The target is a Peptidase M15A C-terminal domain-containing protein from Halodesulfovibrio. Its binding site is formed mainly by loops and helices and mixes nonpolar, polar and charged side chains.

Target sequence: MRNLTGYRTDHFALYELLPKYQYSVLSKATGWGLFDPRMLWTLDRLQERFGTATMNDWYWNGRNQFRGWRPFDCPVGADLSSHKFGRAGDIIFKKYPAEEVRVHILENPDDEAYQYITCIEMNVSWFHFDTRNHNTANGLLKIYP

The starting design, a 63-residue minibinder, has the sequence: MIVKKIEEFMRSPKYSPDKKVDLVLALEDPIYKMENIAYGENGGLTEEQEEALEKVLDKFEKK

Modelled complex:
Amino acid sequence: MRNLTGYRTDHFALYELLPKYQYSVLSKATGWGLFDPRMLWTLDRLQERFGTATMNDWYWNGRNQFRGWRPFDCPVGADLSSHKFGRAGDIIFKKYPAEEVRVHILENPDDEAYQYITCIEMNVSWFHFDTRNHNTANGLLKIYP
Amino acid sequence: MIVKKIEEFMRSPKYSPDKKVDLVLALEDPIYKMENIAYGENGGLTEEQEEALEKVLDKFEKK
């Protein structure tokens, strides 16, 4: 039932998840293989729950390339960011501010859609989640950037 | 430090994009075992954690 091997998102194209360079030089199979399948699965559940969402927009001439996977030599963010291992997503939902999404997740810790979320970022205008190795017995990890 | 060495590997034109992906995937196993490292206090790796990542990188640099 929860065999996520080879999972690819239904609601996000690969160019929404990769920077422009990697999208252009990697095969699609290799590109999808950069991601934790649990992170990809979670992206779709969040879109189904909260509606229209955006990540990277470079494909449509926007400025955002690093809301999904990030190269190791990316000059911004943490040195070993979960984004560099395909375990994180930064999302803007059309209908809901990030704080409302965070509150719903924190109030519904047993919701199956959130089962792989181990970390969220607080007090930022986007919704960041990741699937990092964190023991959630006392709740998910909250990061204050 | 090991993160700088990985960055140098990733910037080097000597390695194909596919080989750079192979290194990232090889780093996932030790990284996955490291709880909370990217957002931990002090931001640093332990000596043991750095050694684990160096062993992976060494395999790729010798090829």
């Amino acid at each position: 039932m929860r065999n996520l091997t080879g999972y690819r998102t239904d609601h996000f194209a690969l160019y929404e998840l990769l920077p422009k360079y990697q999208y252009s030089v990697l095969s699609k199979a290799t590109g999808w293989g950069l991601f934790d399948p649990r992170m990809l699965w979670t992206l779709d559940r969040l879109q189904e729950r909260f509606g229209t969402a955006t990540m990277n927009d470079w494909y449509w001439n926007g400025r955002n390339q690093f809301r999904g996977w990030r190269p190791f030599d990316c000059p911004v963010g943490a040195d070993l960011s979960s984004h560099k291992f395909g375990r994180a997503g930064d999302i803007i939902f059309k209908k809901y501010p990030a704080e409302e999404v965070r509150v719903h997740i924190l109030e519904n810790p047993d919701d199956e859609a959130y089962q792989y979320i181990t970390c969220i970022e607080m007090n930022v205008s986007w919704f960041h989640f990741d699937t990092r190795n964190h023991n959630t017995a006392n709740g998910l990890l909250k990061i204050y950037p | 430090m090991i993160v700088k060495k990985i960055e140098e590997f990733m910037r080097s034109p000597k390695y194909s994009p596919d080989k750079k992906v192979d290194l990232v995937l090889a780093l996932e196993d030790p990284i996955y075992k490291m709880e909370n490292i990217a957002y931990g206090e002090n931001g640093g790796l332990t000596e043991e954690q750095e050694e684990a990542l160096e062993k992976v990188l060494d395999k790729f640099e010798k090829k």

Every structure and effect reported here rests on computation rather than measurement. Each design is made from, and compared with, the best one so far, called the template. All mutations are in the binder.

## Design 1: positions 31 and 40

This design has valine in place of Ile31, which rests against the target's Leu80 and Phe85, and glutamine in place of Gly40, which makes no consistent contact. Predicted binding is stronger, and both mutations enter the template. Val31 touches only Phe85, and Gln40 finds no regular partner. The binder's Glu35 gains a hydrogen bond to the backbone of target Asn133, while its Tyr32 loses one to target Arg38. Neither mutation can be credited alone.

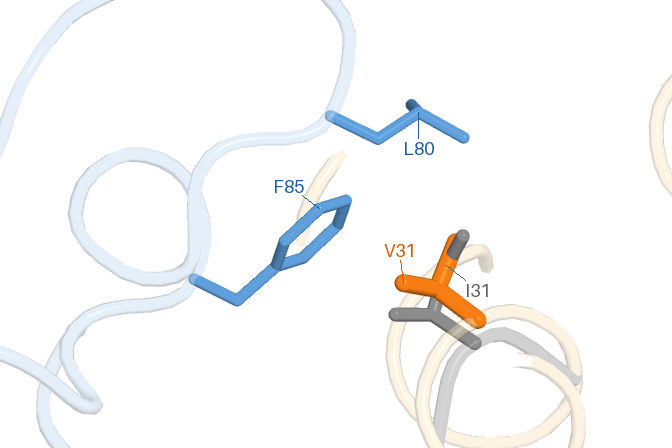
Valine (orange) in place of Ile31 (gray), with target Leu80 and Phe85 (blue). Dashes in these pictures mark polar contacts in a single prediction; only those that persist from model to model count as bonds in the text.

## Design 2: positions 21 and 40

Tryptophan stands in place of both Val21, which nestles against target Leu26, Thr30 and Leu34, and Gln40, which lacks a steady partner. The pair is computed to be highly unfavorable. No reliable binding arrangement emerges. Tryptophan may be too bulky at position 21, although the two effects are not separated.

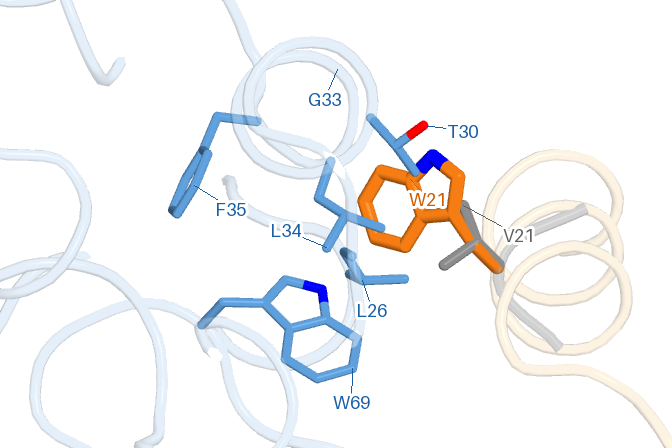
Tryptophan in place of Val21, overlaid on the template's pose near target Leu26, Thr30 and Leu34.

## Design 3: position 21

Asparagine in place of Val21 alters the same contact with target Leu26, Thr30 and Leu34. Predicted binding is far weaker, and the binder's placement becomes uncertain. A polar amide is costly to remove from water and probably suits this largely nonpolar patch poorly.

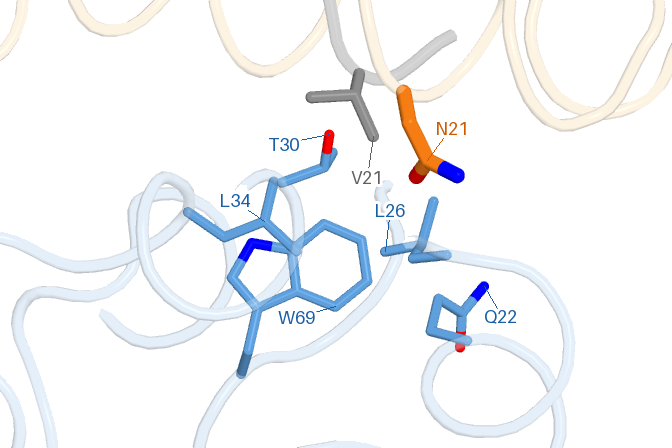
Asparagine in place of Val21, near target Leu26, Thr30 and Leu34.

## Design 4: positions 7 and 32

Tyrosine in place of Glu7 accompanies threonine in place of Tyr32. Glu7 touches target Asp73 and lies near Asp79; Tyr32 lies against target Arg87, Arg132 and Asn133, with a backbone hydrogen bond to the last. Together they are computed to be very unfavorable, leaving no dependable pose. Loss of the aromatic ring at position 32 may contribute, but either mutation could be responsible.

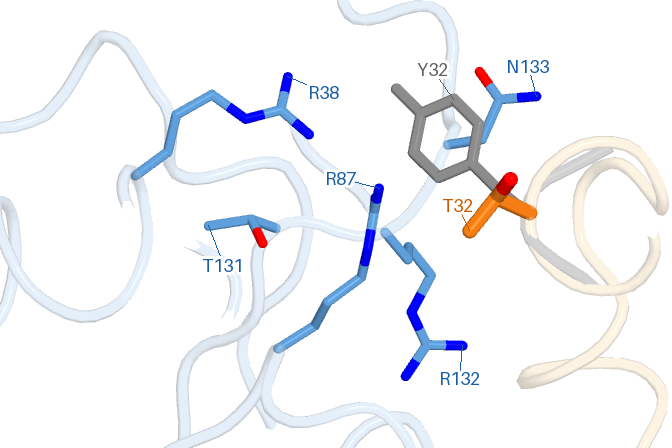
Threonine in place of Tyr32, beside target Arg87, Arg132 and Asn133.

## Design 5: position 11

Here aspartate is in place of Arg11, a first-helix residue that forms a salt bridge with target Asp73. Predicted binding weakens sharply. The new contacts cannot be assigned, but the charge reversal likely turns attraction to Asp73 into repulsion.

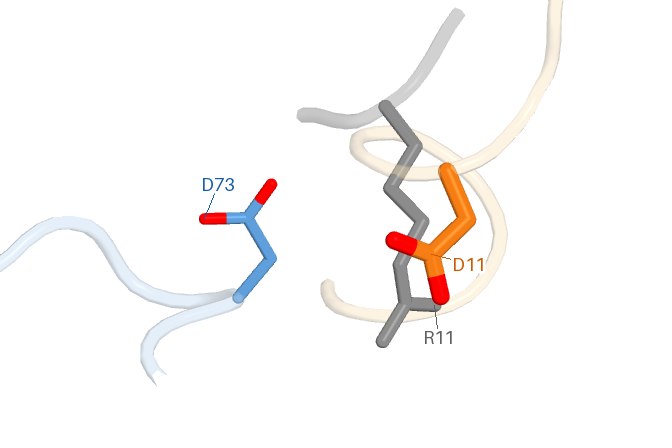
Aspartate in place of Arg11, with target Asp73.

## Design 6: positions 28 and 35

This design combines serine in place of Glu28, which grazes target Phe85 and Arg87, with proline in place of Glu35. On the target, Glu35 forms a salt bridge with Arg87, touches Arg132 and hydrogen-bonds to the Asn133 backbone. The combination is computed to be highly unfavorable, and the pose is unresolved. Proline cannot reproduce those polar bonds and may distort the second helix, though its effect is not isolated.

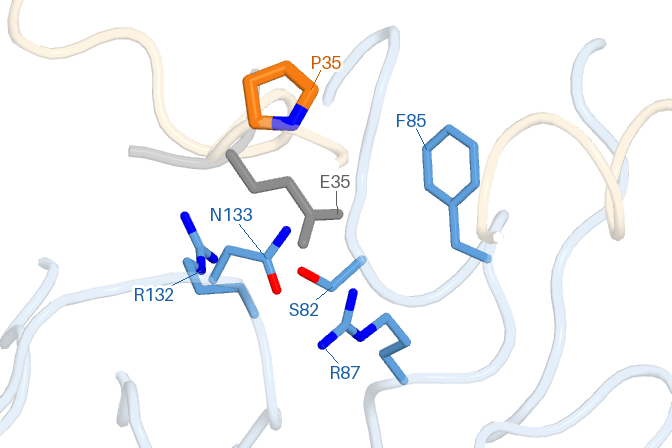
Proline in place of Glu35, near target Arg87, Arg132 and Asn133.

## Design 7: position 33

Arginine in place of Lys33 changes a residue that only brushes target Asn133. Predicted binding is weaker. Arginine's contact is equally marginal, and the binder's Glu35 loses its hydrogen bond to the Asn133 backbone, so the cost may be indirect.

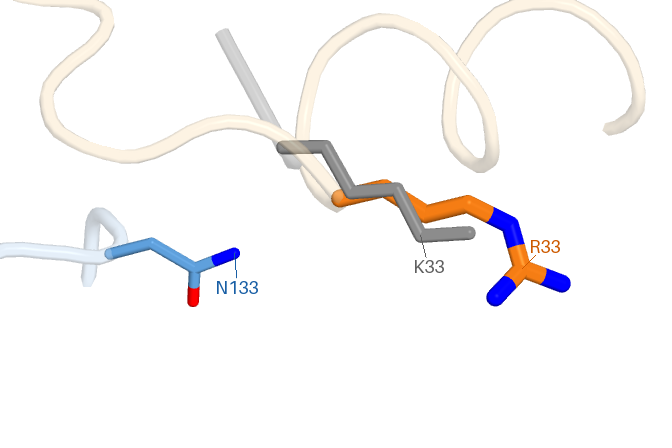
Arginine in place of Lys33, beside target Asn133.

## Design 8: position 33

Leucine in place of Lys33 removes the charge from that glancing contact with target Asn133. The mutation is computed to be unfavorable. Leucine scarcely reaches Asn133, and binder Glu35 again loses its hydrogen bond. Binder Glu41 gains contact with target Ala78 and a salt bridge to target Arg132, which apparently do not compensate.

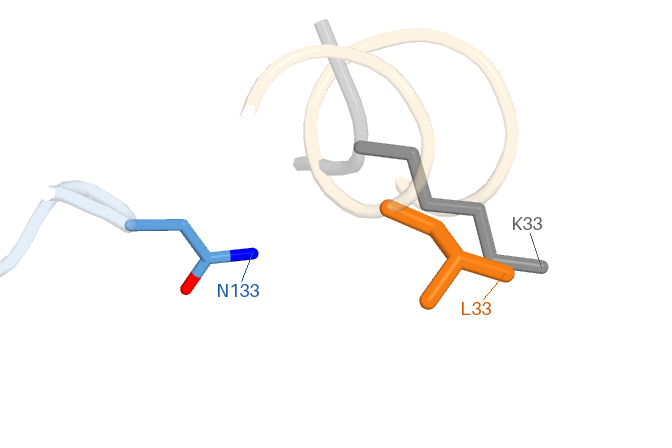
Leucine in place of Lys33, beside target Asn133.

## Design 9: position 45

Isoleucine appears in place of Leu45, a loop residue resting on target Leu80. The result is weaker predicted binding. Ile45 still meets Leu80, and binder Tyr32 gains contact with target Phe85, but binder Glu35 loses its bond to target Asn133. Branching closer to the backbone may shift the local fit.

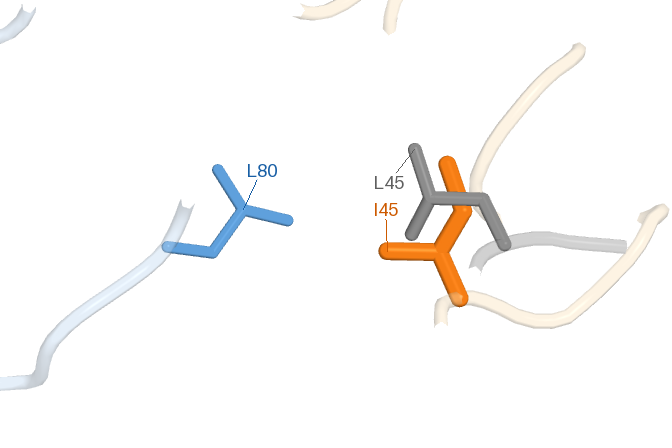
Isoleucine in place of Leu45, with target Leu80.

## Design 10: positions 35 and 36

Tyrosine in place of Glu35 is paired with glutamate in place of Asn36. Glu35 engages target Arg87, Arg132 and Asn133, whereas Asn36 only skims Asn133. Predicted binding is much weaker, with no trustworthy pose. Loss of Glu35's polar bonds is a plausible cause, but the second mutation may also matter.

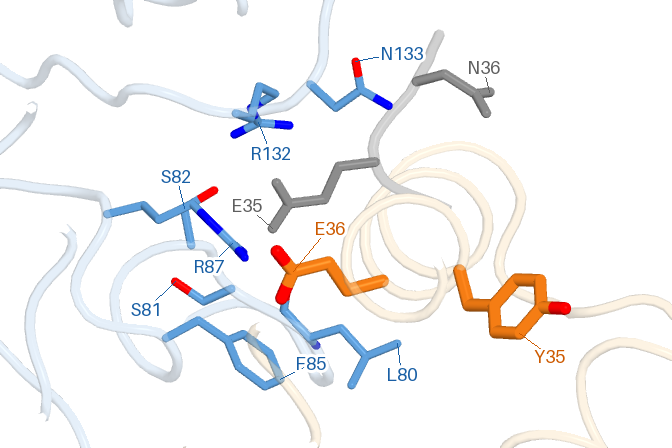
Tyrosine in place of Glu35 and glutamate in place of Asn36, overlaid on the template's pose near target Arg87, Arg132 and Asn133.

## Design 11: positions 21 and 24

The mutations are tyrosine in place of Val21, which contacts target Leu26, Thr30 and Leu34, and isoleucine in place of Val24, which contacts target Phe85. They are computed to be strongly unfavorable, and the binder cannot be placed reliably. Both add bulk, suggesting crowding at one or both positions.

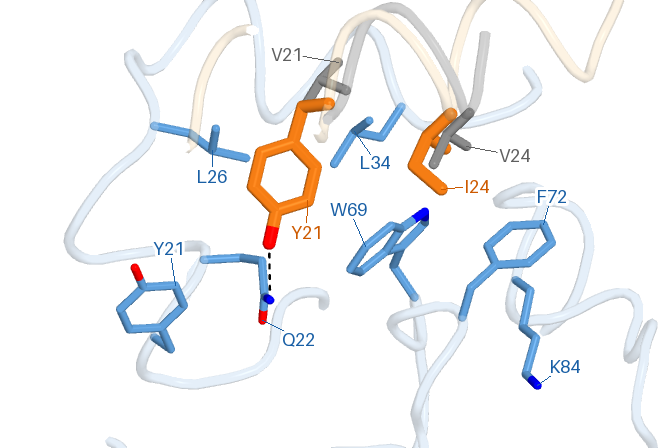
Tyrosine in place of Val21 and isoleucine in place of Val24, near target Leu26, Leu34 and Phe72.

## Design 12: position 28

Serine in place of Glu28 now appears alone, at a position in light contact with target Phe85 and Arg87. Predicted binding is stronger, and this design becomes the template. Ser28 hydrogen-bonds to Arg87, suggesting that a short hydroxyl fits here better than a long carboxylate, despite glutamate's complementary charge. This also points to proline as the likely liability in design 6.

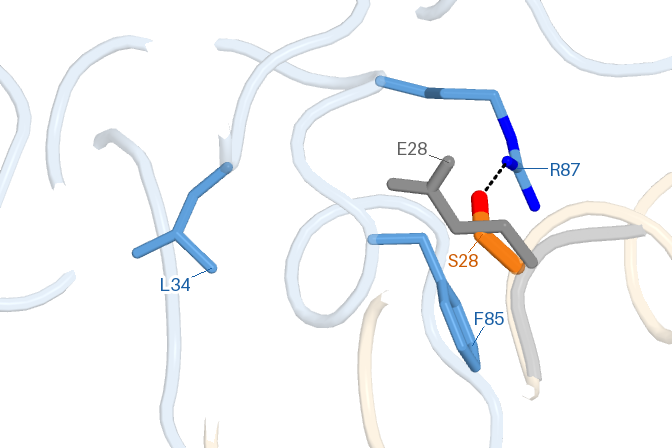
Serine in place of Glu28, with target Leu34, Phe85 and Arg87.

## Design 13: position 39

Phenylalanine in place of Tyr39 removes the hydroxyl from a ring lying against target Leu80. Predicted binding is essentially unchanged, and the template keeps tyrosine. The ring still meets Leu80, so the hydroxyl seems dispensable, although binder Asn36 loses contact with target Asn133.

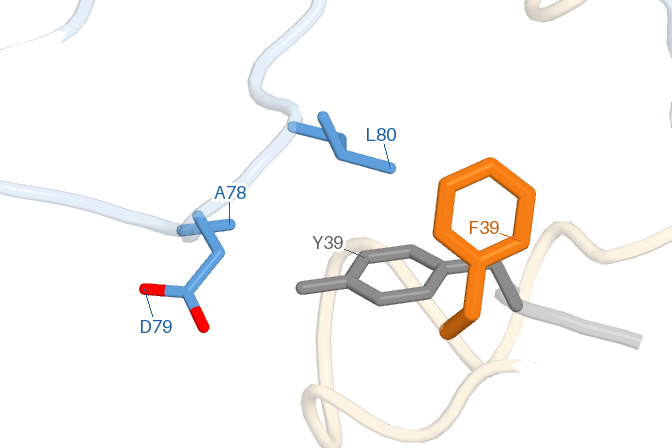
Phenylalanine in place of Tyr39, near target Ala78, Asp79 and Leu80.

## Design 14: position 7

This design has lysine in place of Glu7, whose negative charge sits close to that of target Asp79. The mutation is computed to be favorable and joins the template. Lys7 forms a salt bridge with Asp79 and lies along target Phe72 and Asp73. The binder's Met10 and Val24 also gain contacts with target Asp73 and Phe85, respectively. Exchanging repulsion for attraction probably outweighs the new proximity to positively charged target Lys84.

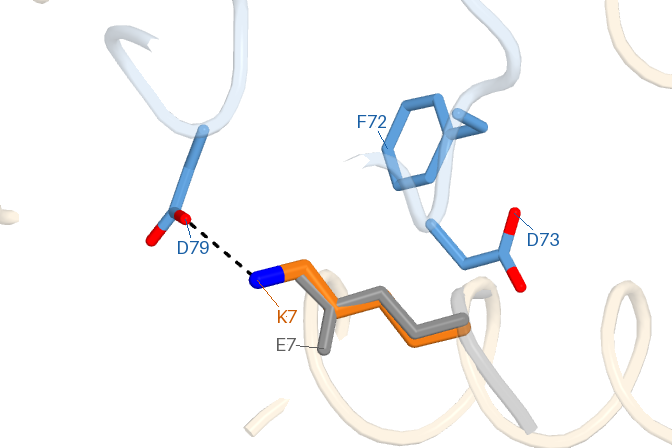
Lysine in place of Glu7, with target Phe72, Asp73 and Asp79.

## Design 15: positions 3 and 33

Lysine in place of Val3 comes with glutamine in place of Lys33. Val3 touches target Phe72, Asp79 and Leu80, while Lys33 grazes target Asn133. Predicted binding is weaker. Gln33 remains peripheral, but Lys3 misses Phe72. Binder Lys7 also loses its packing against target Phe72 and Asp73, and binder Met10 against Asp73, suggesting a less well seated first helix.

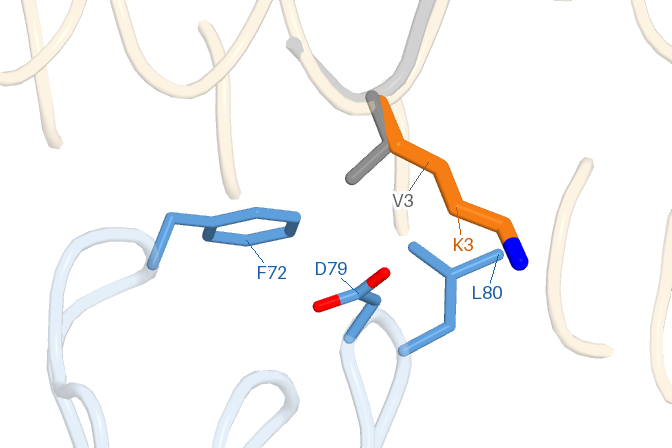
Lysine in place of Val3, near target Phe72, Asp79 and Leu80.

## Design 16: position 32

Serine stands in place of Tyr32, which spans target Arg87, Arg132 and Asn133. This is computed to be unfavorable. Serine hardly reaches Arg87 and Asn133, and binder Ser28 loses its backbone hydrogen bond with Arg87. New hydrogen bonds link binder Lys33 and Asn36 to target Asn133, and Asn36 to target His134, but they apparently cannot replace the ring's broad contact.

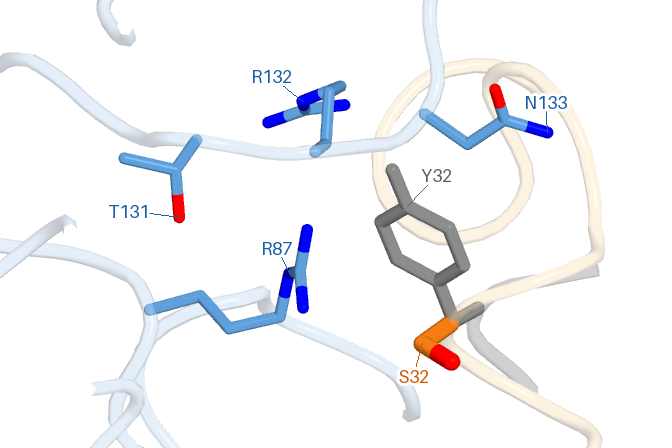
Serine in place of Tyr32, beside target Arg87, Arg132 and Asn133.

## Design 17: positions 17 and 18

Early in the second helix, lysine is in place of Pro17, which rests on target Val25, and glutamate is in place of Asp18, which skims target Leu26 and Thr30. Predicted binding is far weaker, and no clear pose results. Proline may supply both a nonpolar contact and local rigidity, but the two mutations cannot be disentangled.

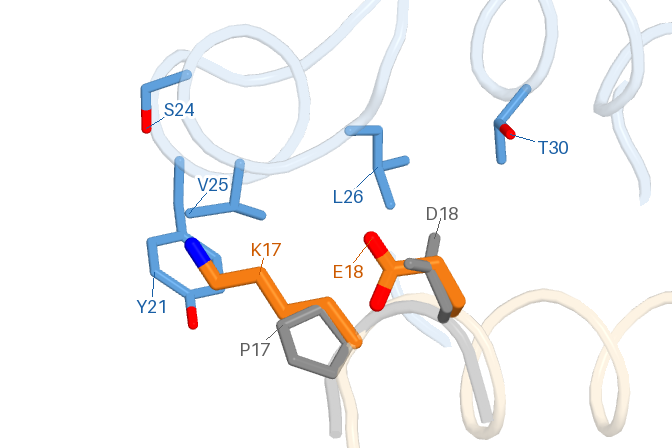
Lysine in place of Pro17 and glutamate in place of Asp18, overlaid on the template's pose near target Val25, Leu26 and Thr30.

## Design 18: position 33

Glutamine in place of Lys33, at the fringe of target Asn133, is now the only mutation. It is computed to be roughly neutral, and the template keeps lysine. Gln33 makes the same faint contact, so the loss in design 15 probably stems from Lys3. Direct contacts do not explain why glutamine is tolerated when arginine and leucine, on an earlier template, are not.

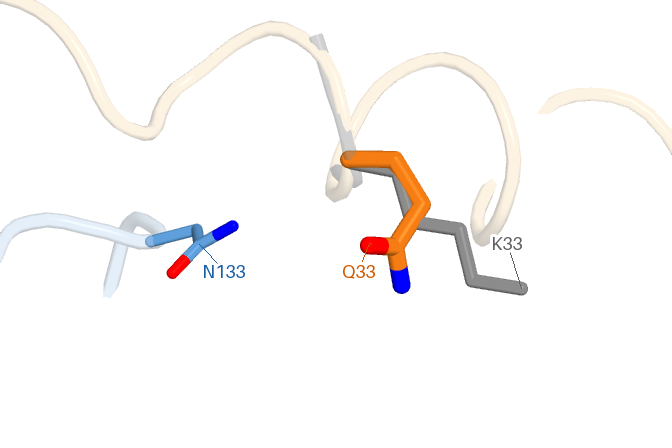
Glutamine in place of Lys33, beside target Asn133.

## Design 19: position 35

Aspartate in place of Glu35 shortens a side chain that, in this template, hydrogen-bonds to target Ser82 and touches target Arg132, near the like charge of target Asp130. Predicted binding is much weaker. Asp35 merely brushes target Asn133; binder Ser28 loses its hydrogen bonds to target Arg87, and binder Tyr32 its contact with Arg132. Because charge is preserved, glutamate's reach appears to be what supports this network.

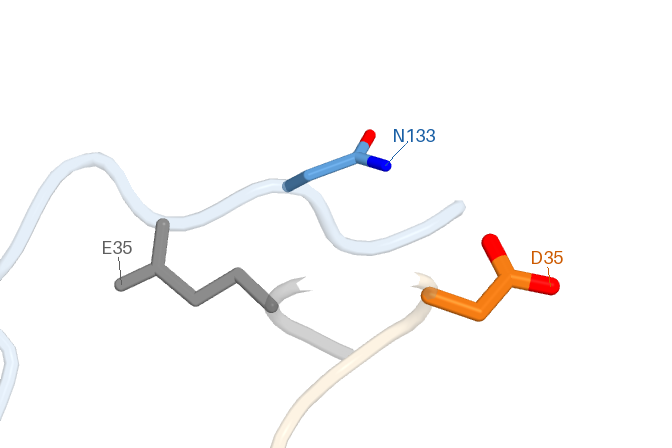
Aspartate in place of Glu35 near target Asn133, with the template overlaid on the new pose.

## The resulting interface

Design 14 is the best overall, with far stronger predicted binding than the start and a confidently modelled interface. It carries lysine in place of Glu7, serine in place of Glu28, valine in place of Ile31 and glutamine in place of Gly40.

Final sequence: MIVKKIKEFMRSPKYSPDKKVDLVLALSDPVYKMENIAYQENGGLTEEQEEALEKVLDKFEKK

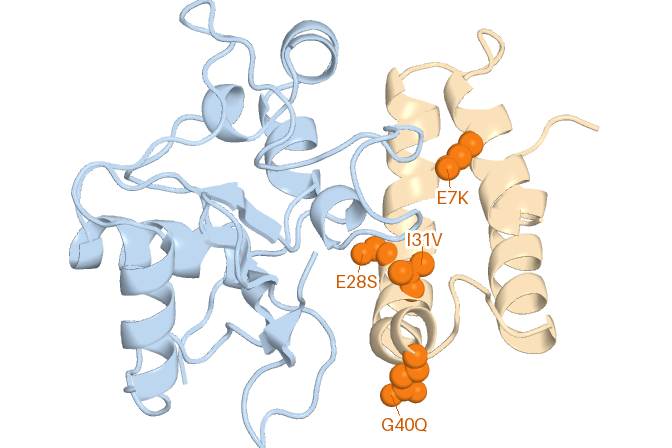
The final complex, with the target pale blue, the binder pale orange and side chains that differ from the start as orange spheres.

On the binder's first helix, the predictions favor positive residues at positions 7 and 11, facing target Asp79 and Asp73, with nonpolar Val3, Ile6 and Met10 gathered around target Phe72. On the second helix, they favor compact nonpolar residues: Pro17 against target Val25, Val21 against target Leu26 and Leu34, and Val24 and Val31 against target Phe85. Leucine is preferred to isoleucine at binder position 45, over target Leu80. For the polar target surface around Arg87, Arg132 and Asn133, the favored binder has a small hydrogen-bonding residue at position 28, tyrosine's broad ring at 32 and glutamate's full length at 35.

The predictions argue against negative charge at binder positions 7 and 11, a polar residue at 21, and shorter side chains at 32 or 35. With less certainty, because the evidence comes from paired mutations, they also disfavor lysine at 3, bulky rings at 21 and proline at 35. Phenylalanine at 39 and glutamine at 33 are tolerated but bring no predicted gain.